Biochemist: The target is an acyl-CoA thioesterase from Actinomycetota: MTTDRGHVARVPILLRNRDMDTLGHLNQSLYHVFIEEARTAVVLELLGKGVVDYVLARVELDHLEEVRLHDREVAAESWIERVGTKSLSIGSRVVKLDGTVVAQGTTVLVAWDPEARGSRTIGDEERAALLAGLPDAS

The starting minibinder is: MFRKYRSRFIGPPSLEIYEFEDQYLRNHPLTDEGLKELARLLAEKMREQNPGSDLPIEVSFELLN

This is the structural model for those sequences.
């Protein structure tokens, strides 16, 4: 899906009784889990591969609205915000079917070399693919 | 009463970290003092999960309006 944010990965999530706490609200941990699914999806959709060597460096999340089982479904969405030399910033949100944004935030990933056990530069081909996810600047 | 808040993590929180946040928030009022204590506890847990690491680990929360 393409919008003002460029390429957006959208992951629909059917709400289940097991997702709710004892007060009938979506467990707060699941907002992070749903966003993780969407950010994994946006990277996979842009890079075309199931294997990505990145580590999570920073997570920021605004918890804006509660979610109840009767909401039936939410969608987690992620998009590229910035591609740095070694880092990748991904914006995300969780929305109800009625369009209400219930959570939003930014995640920073660092490209990682597991053999060197350190950060790595994002390669040229990888960078071009990620940059293609940004809004068209035409 | 629902209250909006921002969570911020430097370092990689595991699912266990998020679950501890859930459990804490269910058992404590959502106040500035409580959130500062939660941030301290979560940062401590993250450091325990990453012994010997030089990488920064920080946690903070902010009530939103």
């Amino acid at each position: 899906m393409t919008t003002d944010r460029g390429h957006v990965a959208r992951v629909p999530i059917l709400l289940r009784n097991r997702d709710m706490d004892t007060l009938g609200h979506l467990n707060q941990s699941l907002y992070h889990v749903f966003i993780e699914e969407a950010r994994t999806a946006v990277v996979l959709e842009l890079l075309g591969k199931g294997v990505v060597d990145y580590v999570l460096a920073r997570v920021e999340l605004d918890h804006l609205e509660e979610v109840r089982l009767h909401d039936r479904e939410v969608a987690a969405e992620s998009w590229i915000e910035r591609v740095g030399t070694k880092s990748l910033s991904i914006g995300s949100r969780v929305v109800k079917l009625d369009g209400t944004v219930v959570a939003q935030g930014t995640t920073v990933l660092v490209a990682w070399d597991p053999e060197a056990r350190g950060s790595r530069t994002i390669g040229d081909e990888e960078r071009a693919a990620l940059l293609a996810g940004l809004p068209d600047a035409s | 009463m629902f209250r909006k808040y921002r969570s911020r993590f430097i370092g990689p929180p595991s699912l266990e970290i998020y679950e501890f946040e859930d459990q804490y928030l269910r058992n404590h009022p959502l106040t500035d003092e409580g959130l500062k204590e939660l941030a301290r506890l979560l940062a401590e847990k993250m450091r325990e999960q990453n012994p010997g690491s030089d990488l920064p680990i920080e946690v903070s929360f902010e009530l939103l309006n």

Structural biologist: Every structure and binding outcome here comes from computation rather than experiment.

Biochemist: What do the binder mutations p.Lys4Glu and p.Tyr5Lys do?

Structural biologist: Lys4 rests against target Leu64, while Tyr5 contacts target Gln28 and hydrogen-bonds to His63. Computed binding holds level, so the starting design remains our template. The pose shifts, and binder Phe2 takes over the backbone bond to target His63, which may offset losing the tyrosine.

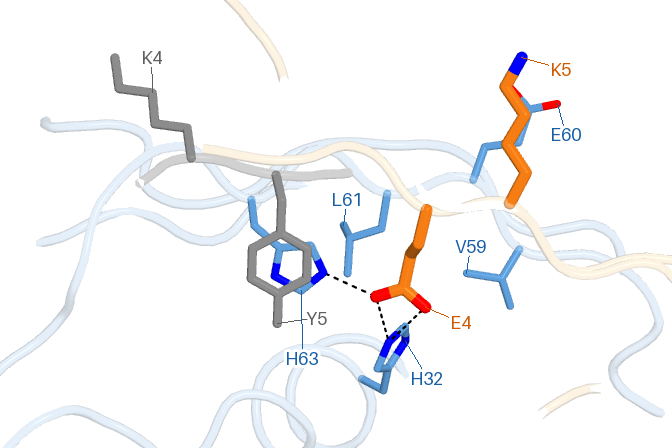
Mutations p.Lys4Glu and p.Tyr5Lys near target His32, Glu60 and His63, with the old binder overlaid on the new pose (old side chains gray, new orange, target blue). The close-ups each come from a single predicted structure, whose polar contacts are dashed; some don't hold up in repeat predictions, and the text doesn't count them.

Biochemist: What about p.Met1Pro, p.Leu15Glu and p.Gln49Glu?

Structural biologist: Only Leu15 reaches the target, grazing its Val33. Computed binding is essentially unchanged, and the template stays. None of the replacements makes steady contact, which probably explains the indifference.

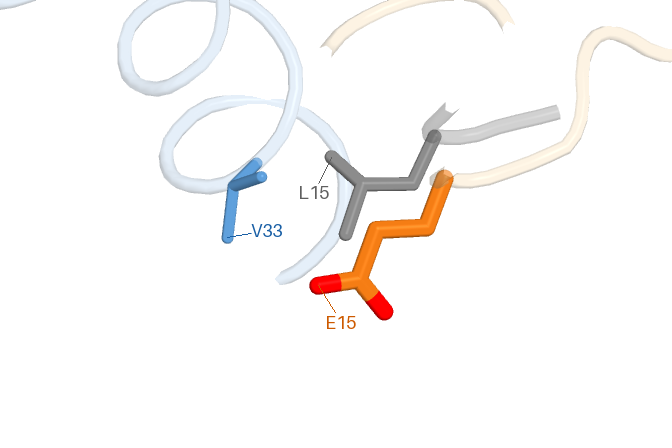
Mutation p.Leu15Glu beside target Val33.

Biochemist: And p.Lys4Pro?

Structural biologist: This replaces the loop lysine lying against target Leu64. There is no real change in computed binding, so it is not kept. Proline just brushes target His63 and Leu64, suggesting the lysine's contact is dispensable.

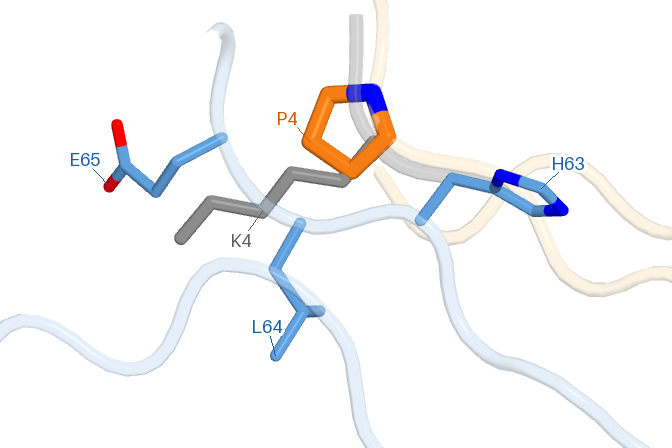
Mutation p.Lys4Pro near target His63, Leu64 and Glu65.

Biochemist: How does p.Phe9Asp fare?

Structural biologist: Phe9, in the binder's first strand, meets target Val59 through both packing and a backbone hydrogen bond. Computed binding goes down, and phenylalanine stays. Aspartate keeps the bond but loses the packing, plausibly because a small charged group suits valine's hydrophobic surface poorly.

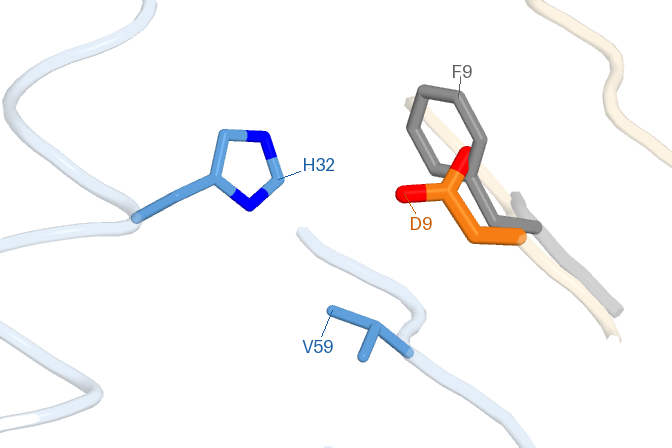
Mutation p.Phe9Asp beside target His32 and Val59.

Biochemist: The next step combines p.Tyr5Gln, p.Arg8Phe and p.Phe9Met. What happens?

Structural biologist: Along that strand, Tyr5 engages target Gln28 and His63, Arg8 skims target Val59 and Glu60, and Phe9 leans on that valine. Computed binding goes down sharply, and all three are dropped. The binder cannot be placed reliably, so contacts offer no explanation, and no single mutation can be blamed.

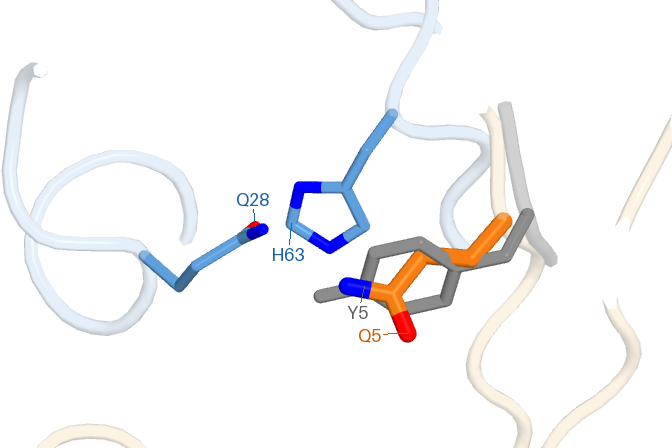
Mutation p.Tyr5Gln with target Gln28 and His63.

Biochemist: What of p.Tyr5Thr with p.Pro13Phe?

Structural biologist: Tyr5 sits against target Gln28 and His63; Pro13, in a loop, lightly meets target Leu56 and Val59. Again computed binding goes far down, leaving the template unchanged. No dependable pose emerges. Losing the tyrosine is a plausible cause, though this pair does not isolate it.

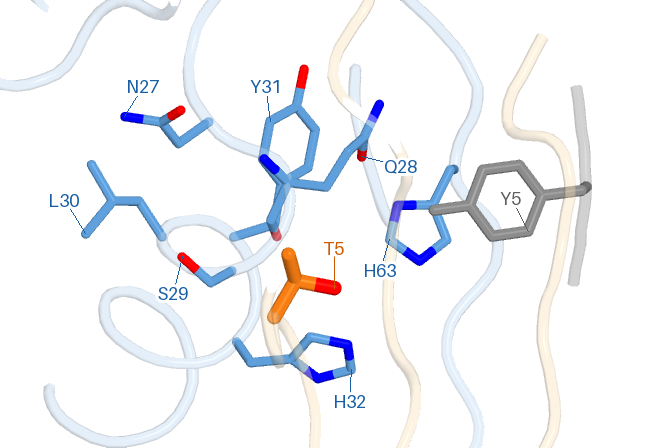
Mutation p.Tyr5Thr, overlaid on the earlier pose, near target Asn27 through His32 and His63.

Biochemist: And p.Tyr5Ser alone?

Structural biologist: Without the ring that contacts target Gln28 and His63, computed binding goes down, so tyrosine stays. Serine retains only the backbone bond to target His63, implying that tyrosine's bulk and side-chain hydrogen bonding add something beyond strand pairing.

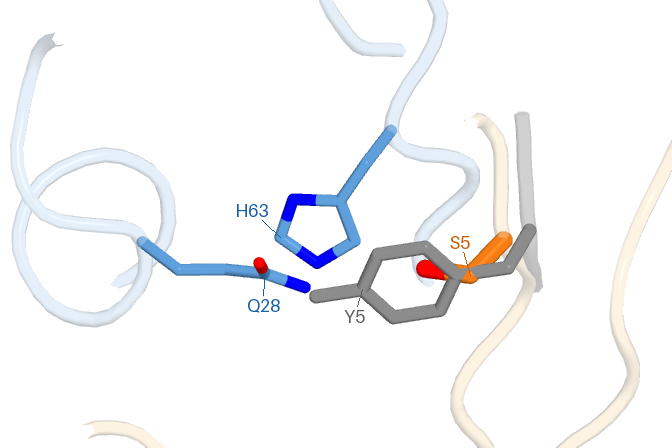
Mutation p.Tyr5Ser beside target Gln28 and His63.

Biochemist: What comes of p.Lys4Pro with p.Pro12Glu?

Structural biologist: Lys4 contacts target Leu64, and Pro12, in the loop after the strand, grazes target Leu56. Computed binding goes up, making this the new template. Pro4 touches the target only faintly, while Glu12 settles against target Leu56. Since p.Lys4Pro alone is neutral, p.Pro12Glu seems responsible, by itself or in combination, perhaps because removing proline lets the loop fit closer.

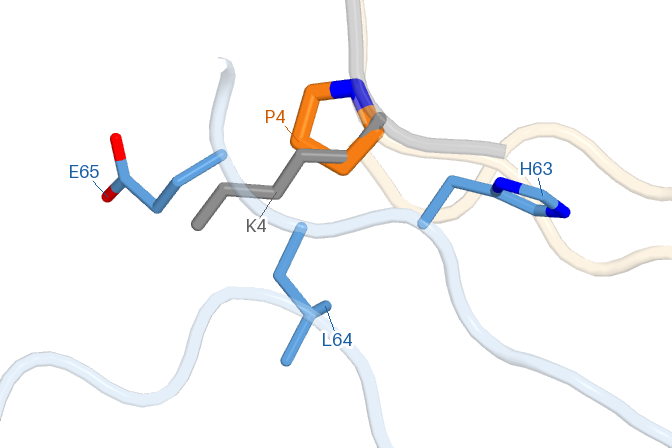
Mutation p.Lys4Pro with target His63, Leu64 and Glu65.

Biochemist: Then p.Arg6Lys, p.Glu12Ser and p.Glu19Leu?

Structural biologist: Arg6 contacts target Glu60 and forms a salt bridge with target Asp62. Glu12 meets target Leu56, and Glu19 skims target Ser29. Computed binding hardly moves, and none is adopted. Lys6 bridges both acids and Ser12 still reaches the leucine, so the replacements apparently do similar jobs.

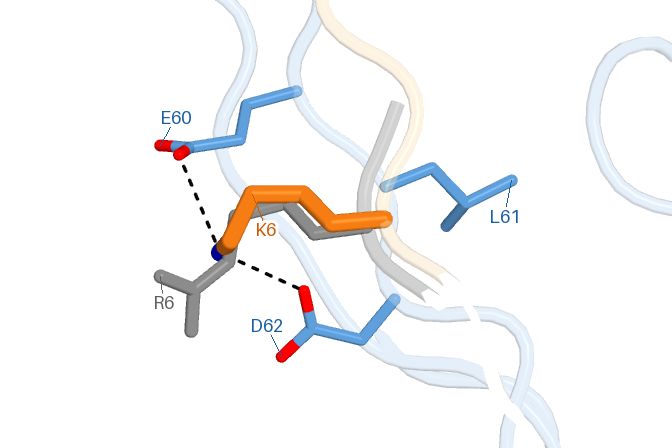
Mutation p.Arg6Lys near target Glu60, Leu61 and Asp62.

Biochemist: How about p.Gly11Trp and p.Tyr18His?

Structural biologist: Gly11 makes a backbone bond with target Ala57, while Tyr18, on the first helix, lies against target Ser29 and His32. This pair sends computed binding down and is discarded. Those contacts survive, but binder Glu12 now sits near the like-charged target Glu36. Repulsion, lost glycine flexibility or histidine's smaller ring could each contribute.

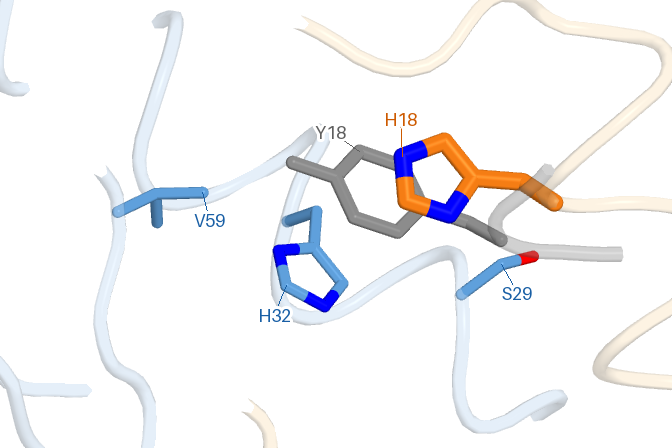
Mutation p.Tyr18His near target Ser29, His32 and Val59.

Biochemist: What follows from p.Arg26Gln, p.Asn27Gln and p.Leu55Arg?

Structural biologist: Arg26, on the first helix, forms a salt bridge with target Asp21; binder Asn27 and Leu55 have no stable target partner. Computed binding goes up, and all three enter the template. Gln26 still touches target Asp21 and hydrogen-bonds to target Thr22, Arg55 bonds to the backbone of target Leu56, and Gln27 stays free. Binder Asp22 also regains hydrogen bonds to target Ser29. These polar links may outweigh the lost bridge, but the credit cannot be divided.

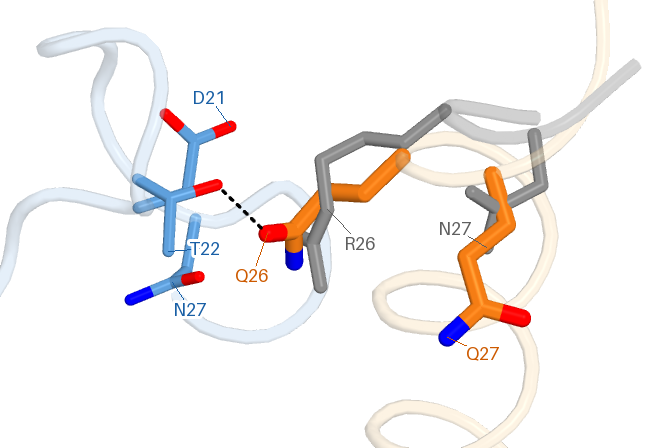
Mutations p.Arg26Gln and p.Asn27Gln with target Asp21, Thr22 and Asn27.

Biochemist: And p.Tyr18Phe?

Structural biologist: Tyr18 rests on target Ser29 and His32. Removing its hydroxyl leaves computed binding about level, and the template keeps tyrosine. Phenylalanine touches the same residues, suggesting the ring is sufficient here.

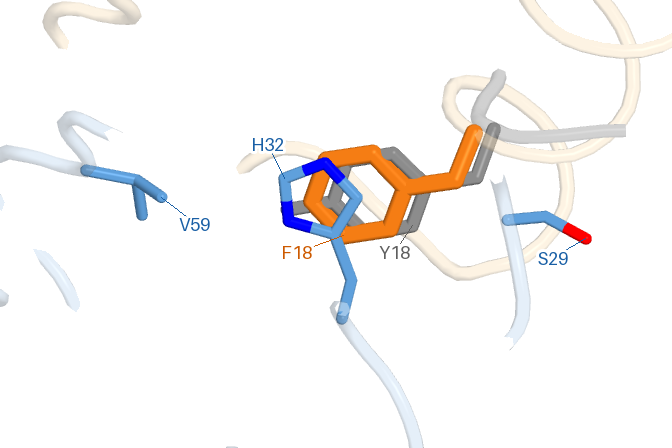
Mutation p.Tyr18Phe beside target Ser29, His32 and Val59.

Biochemist: What does p.Glu21Met do?

Structural biologist: Glu21, on the same helix, only brushes target His32 and His63. With this step computed binding goes up, and Met21 joins the template. It nestles against target Gln28, as does binder Tyr5, while binder Ser7 and Phe9 gain contacts with target His32. A flexible nonpolar chain probably fills this space better than a carboxylate, which is costly to bury.

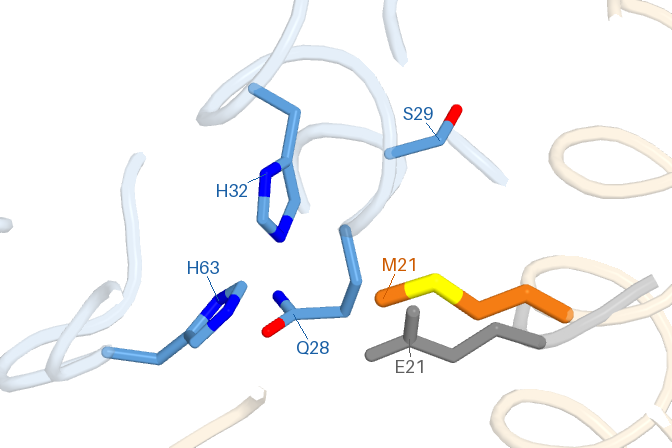
Mutation p.Glu21Met among target Gln28, Ser29, His32 and His63.

Biochemist: How does p.Tyr5Glu turn out?

Structural biologist: Tyr5 now both fits against and hydrogen-bonds to target Gln28 and His63. Computed binding goes down steeply, so the mutation is rejected. There is no trustworthy pose to inspect, but a charged chain presumably cannot replace the ring's packing.

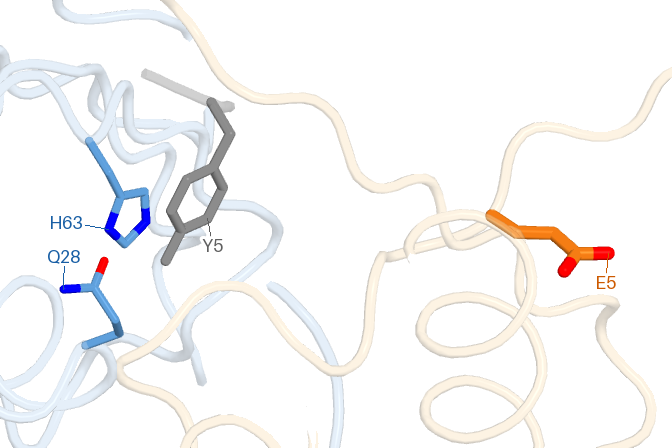
Mutation p.Tyr5Glu, overlaid on the earlier pose, beside target Gln28 and His63.

Biochemist: What about p.Tyr5Gln, p.Asp22Arg and p.Leu25Met together?

Structural biologist: Tyr5 has those same partners, and Leu25 touches target Gln28. Asp22 contacts target Asn27 and hydrogen-bonds to the backbone of target Gln28 and Ser29. Computed binding goes a long way down; the template stands. Gln5 keeps some of tyrosine's contacts and Met25 keeps leucine's, but Arg22 loses aspartate's hydrogen bonds. Arginine's side chain cannot accept such bonds, which may compound the missing ring.

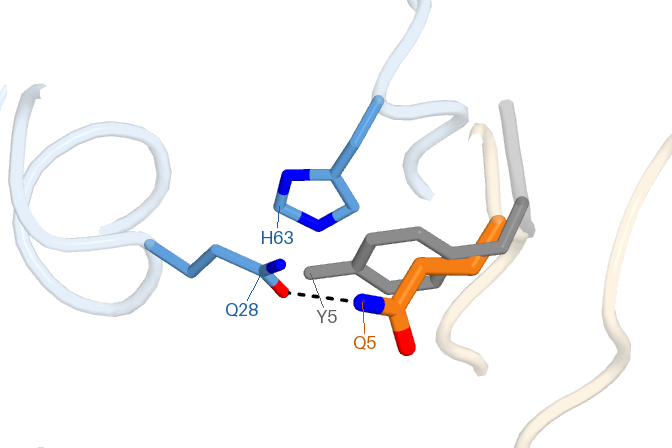
Mutation p.Tyr5Gln near target Gln28 and His63.

Biochemist: And p.Ile10Val with p.Glu12Arg?

Structural biologist: Ile10 grazes target Ala57 and Arg58; Glu12 touches target Leu56, close to target Glu36. Computed binding stays much the same, so neither is retained. Val10 remains peripheral. Arg12 keeps the leucine contact and forms a salt bridge with target Glu36 but approaches target Arg39, possibly trading one repulsion for another.

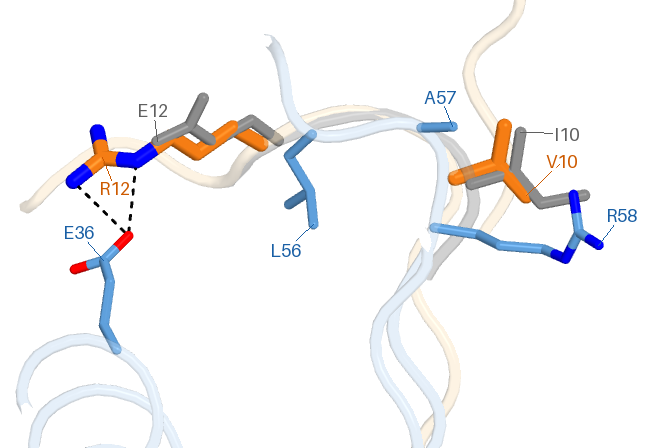
Mutations p.Ile10Val and p.Glu12Arg near target Glu36, Leu56, Ala57 and Arg58.

Biochemist: Which design is best overall?

Structural biologist: The template carrying p.Lys4Pro, p.Pro12Glu, p.Glu21Met, p.Arg26Gln, p.Asn27Gln and p.Leu55Arg. Its computed binding is far above the start's, and its interface is confidently predicted: MFRPYRSRFIGEPSLEIYEFMDQYLQQHPLTDEGLKELARLLAEKMREQNPGSDRPIEVSFELLN

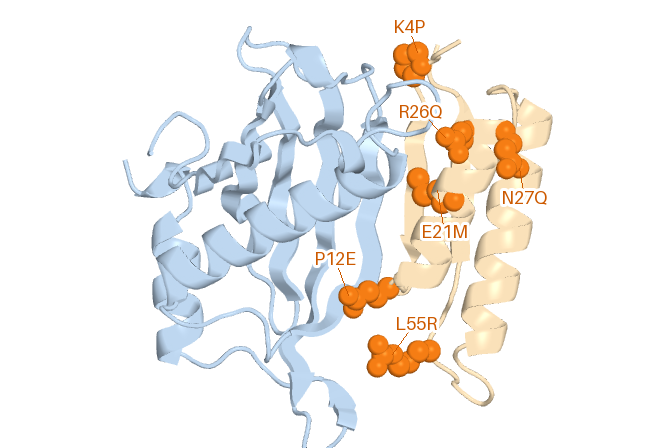
The final complex, with the target pale blue, the binder pale orange and mutated side chains as orange spheres.

Biochemist: So what does this target want from a binder?

Structural biologist: The predictions favor a strand and adjoining loop in which binder Tyr5, Ser7, Phe9 and Gly11 pair with the backbone of target His63, Leu61, Val59 and Ala57. They prefer tyrosine at binder position 5 and hydrophobic bulk at 9. Arginine or lysine at 6 complements target Glu60 and Asp62, while at 12, reaching target Leu56 seems to matter more than charge.

On the binder's helix, they favor tyrosine or phenylalanine at 18, methionine at 21 against target Gln28, and aspartate at 22 bonding to the target's backbone. Binder Gln26 and Arg55 belong to a favorable combination, with neither assessed alone. Avoid small or acidic replacements for Tyr5 and aspartate at 9, and be wary of tryptophan at 11, histidine at 18 and arginine at 22, which appear only in combinations where computed binding goes down.